# Editing a minibinder against a Caldalkalibacillus PRC-barrel domain protein

The target was a PRC-barrel domain protein from Caldalkalibacillus.

Target sequence: MRRACDVIGSVVMNITSGENLGRVADLVFDREGRLQGLVLEKQSWFGKPPFLPVSHIRSIGEDLVTVAQPLPETPSTLHDKWFLFQQGQPSMLGTPVVTANGKQLGVLEDVYFDEQLGTIVGYELSDGFFSDMLEGRHMIRQPAKFLFGKDAFVVQMSPDDMSQQ

Starting binder sequence: GLSEAEFARRFDARSERVEEEVMAGAAEYLKDRKPPAEQEEIMARFRPNLRDALREKKKRLANKLFYN

The predicted pose of the binder on its target:
């Protein structure tokens, strides 16, 4: 389990060459919370930021991302239904989190994902309208489906899944 | 909370564990994939690059925590 914010800034290294391939600038998820890959920091002012597809990632550690091959060619565009965690328009970070019934649970501050399955398994929320009676951040742990829309992060929850830590 | 000196001590202790774990994982991956001489060359390149990456992370995090 990894925090998206902890992966940002991690170095990407090729384990078969020992070379540094750059640093993680952002994470890319689909609408259902599946990790699609990592955006790396540009090495020059020309060109596009490199993209590392999830299929080319050997491991996502606490401090290091490893690959066993050189970076693939960067695609001209990313999939239209993919969302950047922090640098998108809109980004996932800072988006209101609501239930299917429209109840606002808070604002997305971070996600926890399973680095082997590539799926979001938890959400860290900040104070918002839902937390008027509560202070600080709240984490919701669940293997729930997640839907990112234009104006809100929609979480599919049952009453039993509403527990907080 | 933490002083800069205590942050540095904790980060350095953590970095030593991370380096050991990462290097062991790299060695295990290479064990049956490369000749021993090539394994040694790759590991000799990997370790200083890993140390530099951890040092850079320490610097960035310290700046964020103590120097704004």
């Amino acid at each position: 389990m990894r925090r998206a914010c902890d992966v940002i800034g991690s170095v990407v290294m090729n384990i078969t060459s020992g070379e540094n391939l750059g640093r993680v600038a952002d994470l890319v998820f689909d609408r259902e919370g599946r990790l699609q890959g990592l955006v790396l920091e540009k090495q020059s002012w020309f060109g596009k930021p490199p993209f590392l597809p999830v299929s080319h990632i050997r491991s996502i550690g606490e401090d290091l991302v490893t690959v066993a091959q050189p970076l693939p060619e960067t695609p001209s565009t990313l999939h239209d239904k993919w969302f950047l965690f922090q640098q998108g328009q809109p980004s996932m970070l800072g988006t209101p989190v609501v239930t299917a019934n429209g109840k606002q649970l808070g604002v997305l501050e971070d996600v926890y994902f399973d680095e082997q399955l590539g799926t979001i398994v938890g959400y860290e929320l900040s104070d918002g309208f839902f937390s008027d009676m509560l202070e600080g951040r709240h984490m919701i742990r669940q293997p729930a489906k997640f839907l990112f829309g234009k104006d809100a992060f929609v979480v599919q929850m049952s009453p039993d899944d509403m527990s907080q830590q | 909370g933490l002083s800069e000196a205590e942050f540095a001590r904790r980060f350095d202790a953590r970095s030593e564990r991370v380096e050991e774990e990462v290097m062991a994982g790299a060695a295990e991956y290479l064990k049956d994939r490369k000749p021993p001489a090539e394994q040694e060359e790759i590991m000799a390149r990997f370790r200083p690059n890993l140390r530099d990456a951890l040092r850079e992370k320490k610097k960035r995090l310290a700046n964020k925590l103590f120097y704004n």

Every structure and binding outcome here was computed, not measured.

Round 1. Valine 18 to arginine and tyrosine 29 to glutamine, both in the binder's first helix, improved predicted target engagement. Val18 had only rested against the target's Asp63, whereas arginine formed a salt bridge with it, probably a better use of an acidic neighbor. Gln29 kept the tyrosine's contacts with target Ile15 and Arg58 but lost Thr16 and Ala68. This variant became the parent sequence.

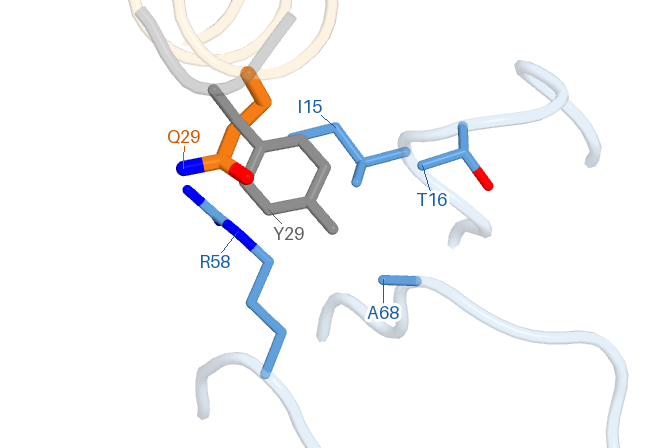
Tyrosine 29 to glutamine near target Ile15, Thr16, Arg58 and Ala68, with the old side chain gray, the new one orange and target residues blue. Throughout, dashed lines are the polar contacts of just the one model drawn; the description keeps to bonds found in a majority of the models.

Round 2. Arginine 14 to tyrosine and glycine 25 to glutamate were evaluated for predicted binding, and the call was strongly unfavorable. Arg14, in the first helix, had formed salt bridges with the target's Glu62 and Asp63. Tyrosine hydrogen-bonded to Asp63 but offered no positive charge, the likeliest problem, since position 25 had no steady target contact either way. Both edits were dropped.

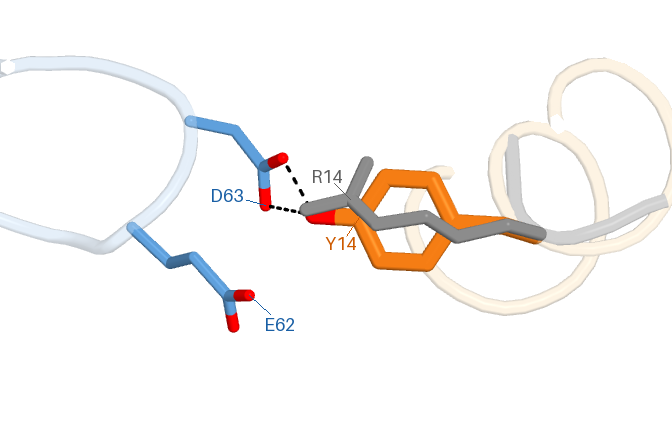
Arginine 14 to tyrosine beside target Glu62 and Asp63.

Round 3. The variant with alanine 26 to leucine and proline 48 to alanine looked like a better binder in the predictions. Leu26 met the target's Ile15, as alanine had, but with more nonpolar surface to offer. Position 48 stayed off the target, though removing proline may have steadied the second helix. Binder Asn49 gained contact with target Asn20, while binder Glu56 lost a salt bridge to target Arg23. Both edits joined the parent sequence.

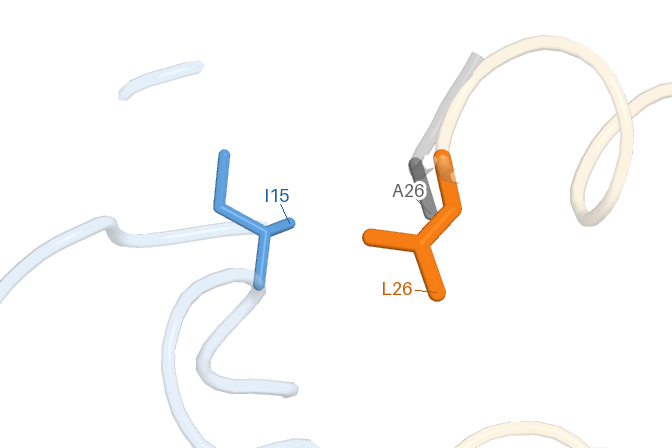
Alanine 26 to leucine next to target Ile15.

Round 4. With valine 22 to tyrosine and glutamine 29 to phenylalanine, the modelled complex strengthened. Tyr22 kept valine's contact with the target's Leu64 and also reached Asp63, lying against it and forming a hydrogen bond. Phe29 traded a glutamine hydrogen bond to target Arg58 for packing against both Ile15 and Arg58. Either ring could have helped by covering more surface, and both were carried forward.

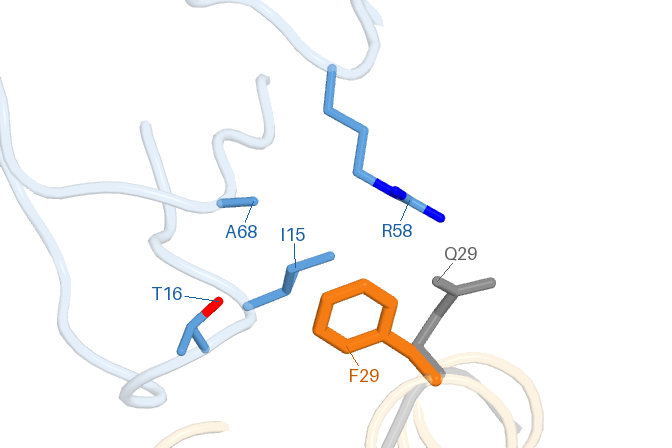
Glutamine 29 to phenylalanine among target Ile15, Thr16, Arg58 and Ala68.

Round 5. Arginine 18 to histidine and glutamate 56 to tyrosine left predicted engagement comparable to the parent sequence. His18 replaced the salt bridge to the target's Asp63 with a hydrogen bond and touched Glu62. In the second helix, Tyr56 settled against target Arg23, where glutamate no longer had a steady contact. The exchanges may have balanced out, and neither was kept.

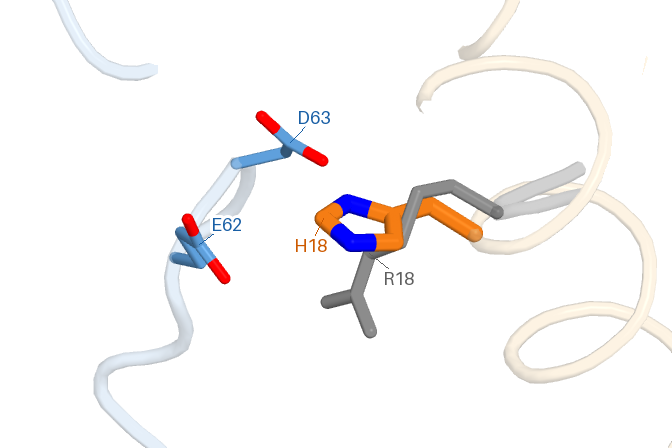
Arginine 18 to histidine beside target Glu62 and Asp63.

Round 6. For leucine 26 to phenylalanine with phenylalanine 46 to methionine, the call on predicted binding was unfavorable. Phe26 extended from the target's Ile15 to Met13, while Met46, in the second helix, gained Ile15 but lost Leu64. Binder Asn49 also slipped off target Met13 and Asn20. Moving the ring between helices perhaps spoiled the fit over this nonpolar patch, and the parent sequence stayed.

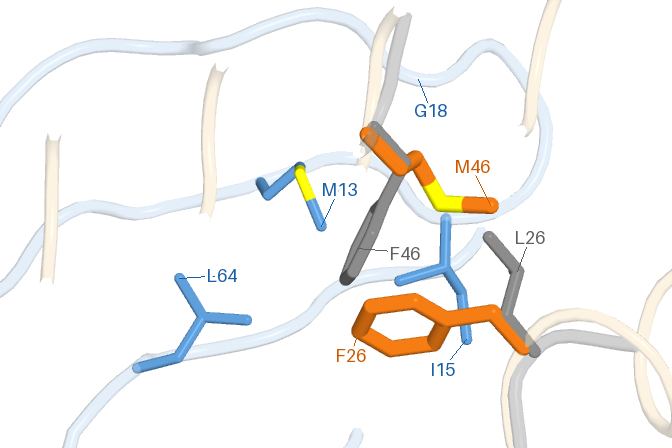
Phenylalanine 46 to methionine and leucine 26 to phenylalanine around target Met13, Ile15, Gly18 and Leu64.

Round 7. The variant carrying phenylalanine 29 to tyrosine and arginine 45 to glutamate was predicted to bind neither better nor worse. Tyr29 retained the target's Ile15 and Arg58 and added Thr16. Glu45, in the second helix, still touched target Gly18 but gave up arginine's hydrogen bond to the Ser17 backbone and its contact with Glu19. Those interactions appeared dispensable, unless the tyrosine compensated. Neither edit was adopted.

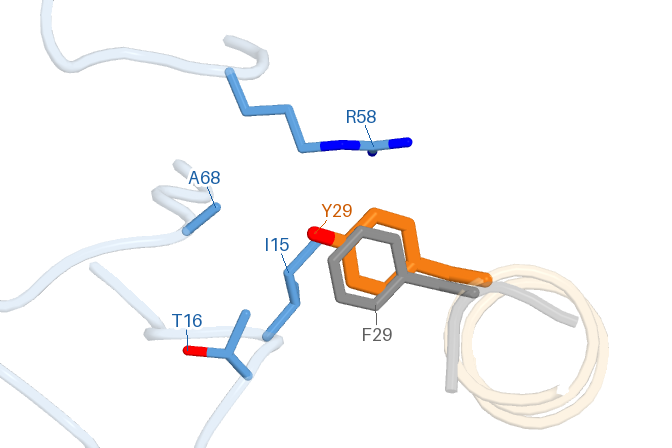
Phenylalanine 29 to tyrosine with target Ile15, Thr16, Arg58 and Ala68.

Round 8. After tyrosine 22 to aspartate and leucine 54 to valine, the computed complex weakened. Asp22 lost the tyrosine's hydrogen bond and packing and put a negative charge near the target's Asp63, while binder Arg14 lost its salt bridges. Val54, in the second helix, still touched Asp63 as leucine had. Repulsion was a plausible cause, though the smaller valine may have contributed. The pair was discarded.

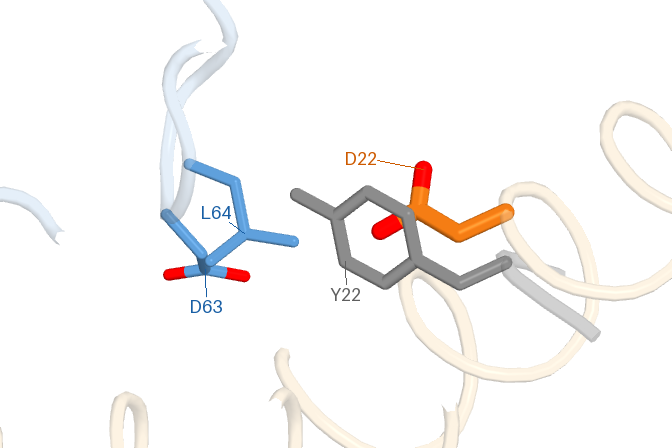
Tyrosine 22 to aspartate near target Asp63 and Leu64.

Round 9. Arginine 18 to lysine with phenylalanine 29 to leucine gave comparable predicted engagement. Lys18 moved the salt bridge from the target's Asp63 to Glu62, suggesting that either acid could serve as a partner. Leu29 held on to target Ile15 without reaching Arg58, so a ring did not seem essential there. The parent sequence was retained.

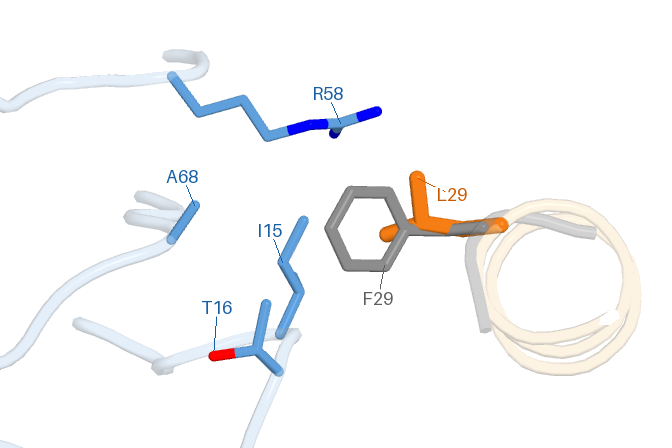
Phenylalanine 29 to leucine near target Ile15, Thr16, Arg58 and Ala68.

Round 10. Glutamate 56 to leucine and arginine 60 to leucine were evaluated together, and the predicted effect on binding was neutral. Arg60, in the second helix, had hydrogen-bonded to the backbone of target Gly9 while sitting near the like-charged Arg23. Leu60 merely grazed Arg23, and Leu56 picked up contact with it. Relief from repulsion may have offset the lost bond. Neither edit went forward.

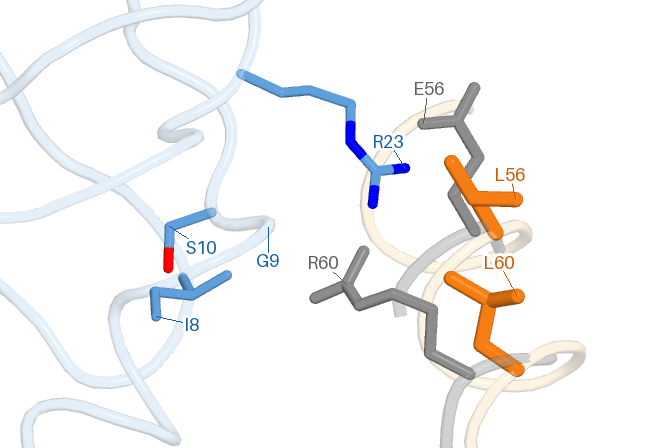
Arginine 60 to leucine and glutamate 56 to leucine near target Gly9 and Arg23.

Round 11. The variant with leucine 54 to alanine and glutamate 56 to tyrosine looked like a worse binder in the model. Ala54 lost leucine's contact with the target's Asp63, while Tyr56 again lay against Arg23. Because that tyrosine had been tolerated in round 5, albeit with a different partner edit, suspicion fell on the shortened side chain at 54. Both were set aside.

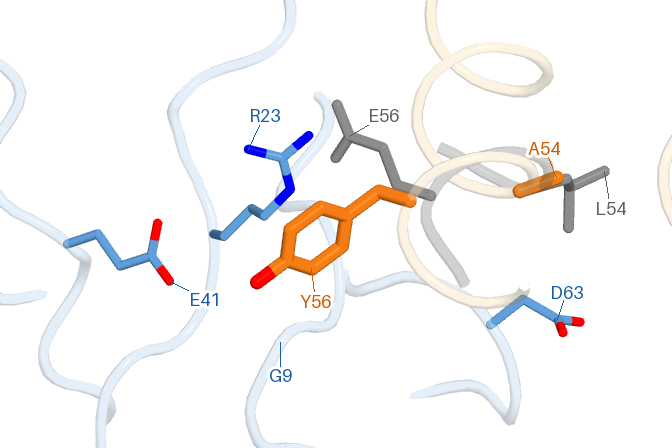
Glutamate 56 to tyrosine and leucine 54 to alanine near target Arg23 and Asp63.

Round 12. With arginine 45 to lysine and leucine 50 to valine, the predicted complex held about as well as before. Lys45 exchanged the hydrogen bond to the target's Ser17 backbone for a salt bridge with Glu19. Val50, also in the second helix, scarcely reached target Leu64, which leucine had packed against. The new charge pair may have made up for looser packing, and the parent sequence stood.

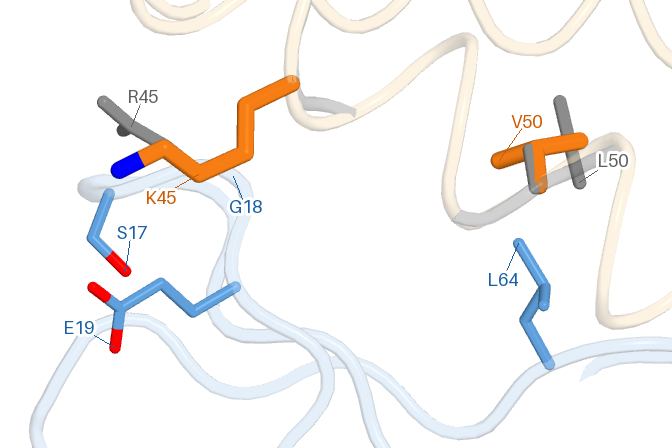
Arginine 45 to lysine and leucine 50 to valine with target Ser17, Gly18, Glu19 and Leu64.

Round 13. Arginine 18 to tyrosine and lysine 34 to threonine sharply reduced predicted engagement. Arg18 had paired with the target's Asp63, while Lys34, in a binder loop, had only brushed Thr16. The variant could not be placed reliably on the target, so contacts offered no explanation. Tyrosine may have fitted poorly where histidine and lysine had been tolerated. Neither edit was kept.

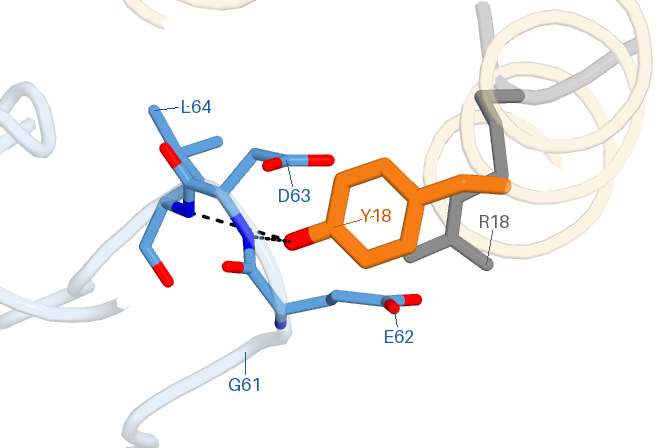
Arginine 18 to tyrosine near target Gly61, Glu62, Asp63 and Leu64.

Round 14. For arginine 14 to phenylalanine with arginine 45 to methionine, the computed verdict was strongly unfavorable. Phe14 lost the salt bridges to the target's Glu62 and Asp63 and hardly touched the latter. Met45 kept target Gly18 and Glu19 but lost the bond to Ser17. Earlier changes at 45 had been tolerated, so this pointed, like round 2, to the charge at 14. Both edits were dropped.

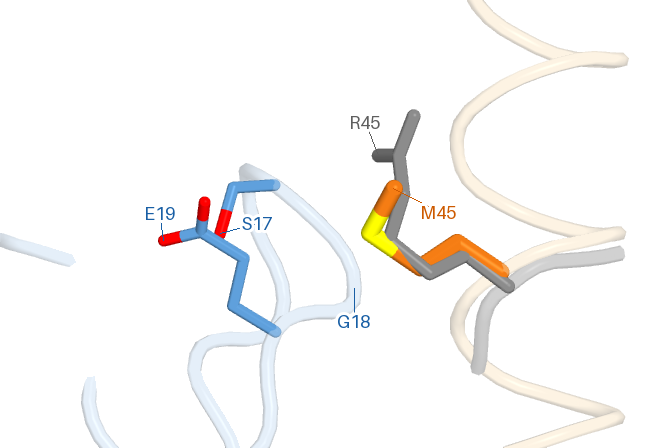
Arginine 45 to methionine beside target Ser17, Gly18 and Glu19.

Round 15. The variant with arginine 18 to threonine and phenylalanine 29 to isoleucine was predicted to bind less well. Thr18 hydrogen-bonded to the target's Asp63 in place of the salt bridge, and binder Tyr22 lost its hold on that aspartate. Ile29 kept only target Ile15, as leucine had without evident cost. Weaker contact around Asp63, or two beta-branched residues in a helix, could have been responsible. The parent sequence remained.

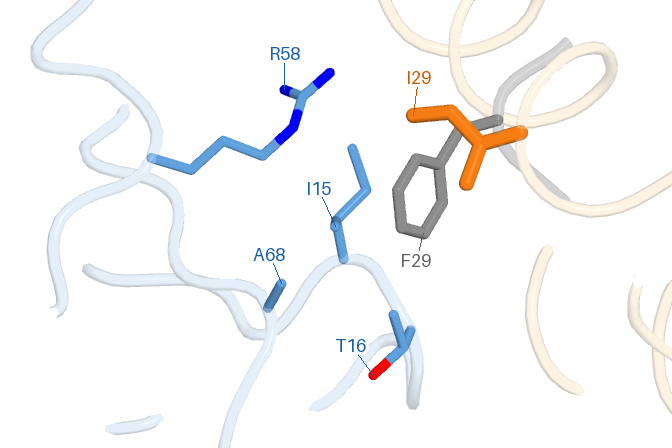
Phenylalanine 29 to isoleucine among target Ile15, Thr16, Arg58 and Ala68.

Round 16. Owing to leucine 26 to arginine and phenylalanine 29 to histidine, the modelled complex weakened. Both new residues still touched the target's Ile15, and His29 swapped contact with Arg58 for a hydrogen bond to Thr16. Surrounding a greasy isoleucine with a charged and a polar side chain was probably a poor match. The edits were not adopted.

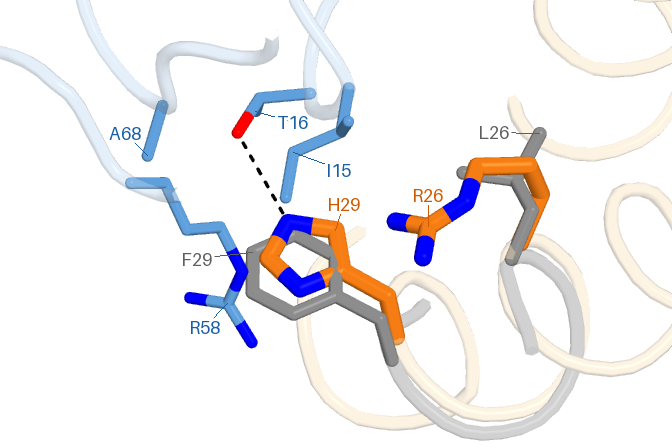
Phenylalanine 29 to histidine and leucine 26 to arginine near target Ile15, Thr16 and Arg58.

Round 17. Asparagine 49 to phenylalanine and lysine 57 to phenylalanine greatly reduced predicted engagement. In the second helix, Asn49 had hydrogen-bonded to the backbone of target Gly18 and touched Met13 and Asn20. Lys57 had bonded to the target's Glu62 backbone and formed a salt bridge with Asp63. Phenylalanine can supply none of those polar bonds, a likely explanation, but no dependable binding arrangement emerged to check it against. Both edits were discarded.

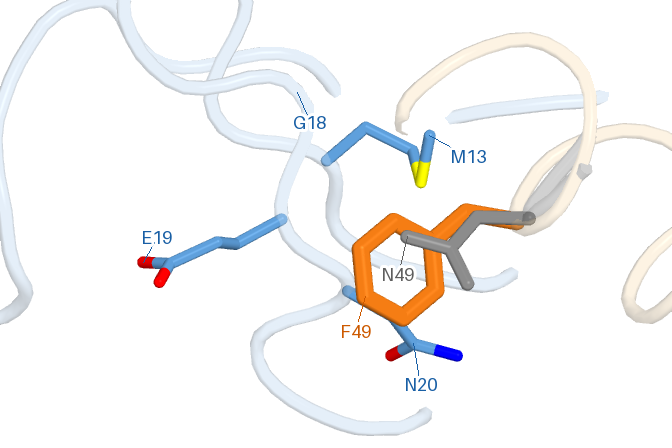
Asparagine 49 to phenylalanine near target Met13, Gly18, Glu19 and Asn20, with the variant overlaid on the parent's pose.

The best design was the parent sequence established in round 4, carrying Arg18, Tyr22, Leu26, Phe29 and Ala48. It was predicted to bind far better than the start, with a confidently modelled interface.

Final binder sequence: GLSEAEFARRFDARSERREEEYMAGLAEFLKDRKPPAEQEEIMARFRANLRDALREKKKRLANKLFYN

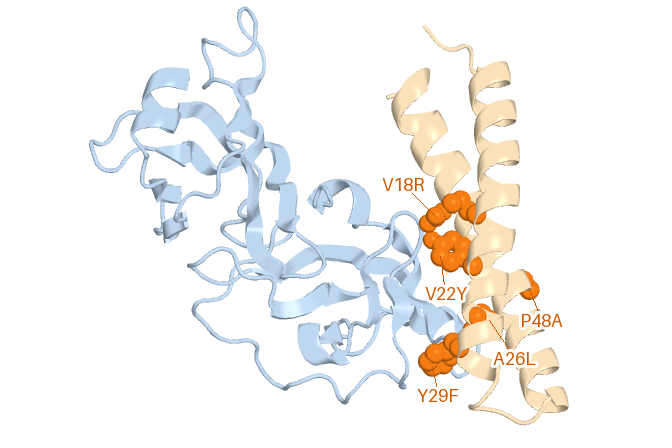
The final complex, with the target pale blue, the binder pale orange and side chains that differ from the start as orange spheres.

Edits always came in pairs, so preferences at single positions remain inferences. Above all, the predictions favored positive charge facing the target's Glu62 and Asp63 loop, supplied by binder Arg14, Lys57 and Arg18, with lysine or histidine also tolerated at 18. Binder Tyr22 and Leu54 added packing around the same loop.

They also favored nonpolar cover for the target's Met13, Ile15 and Leu64, from binder Leu26, Phe46, Leu50 and phenylalanine, tyrosine or leucine at 29. Binder Asn49 supplied a hydrogen bond to the target backbone, while positions 45, 56 and 60 looked more forgiving.

The changes to avoid, by these predictions, were aromatic replacements at binder positions 14, 49 and 57, tyrosine or threonine at 18, an acid at 22, a smaller side chain at 54, and polar residues at 26 and 29 together.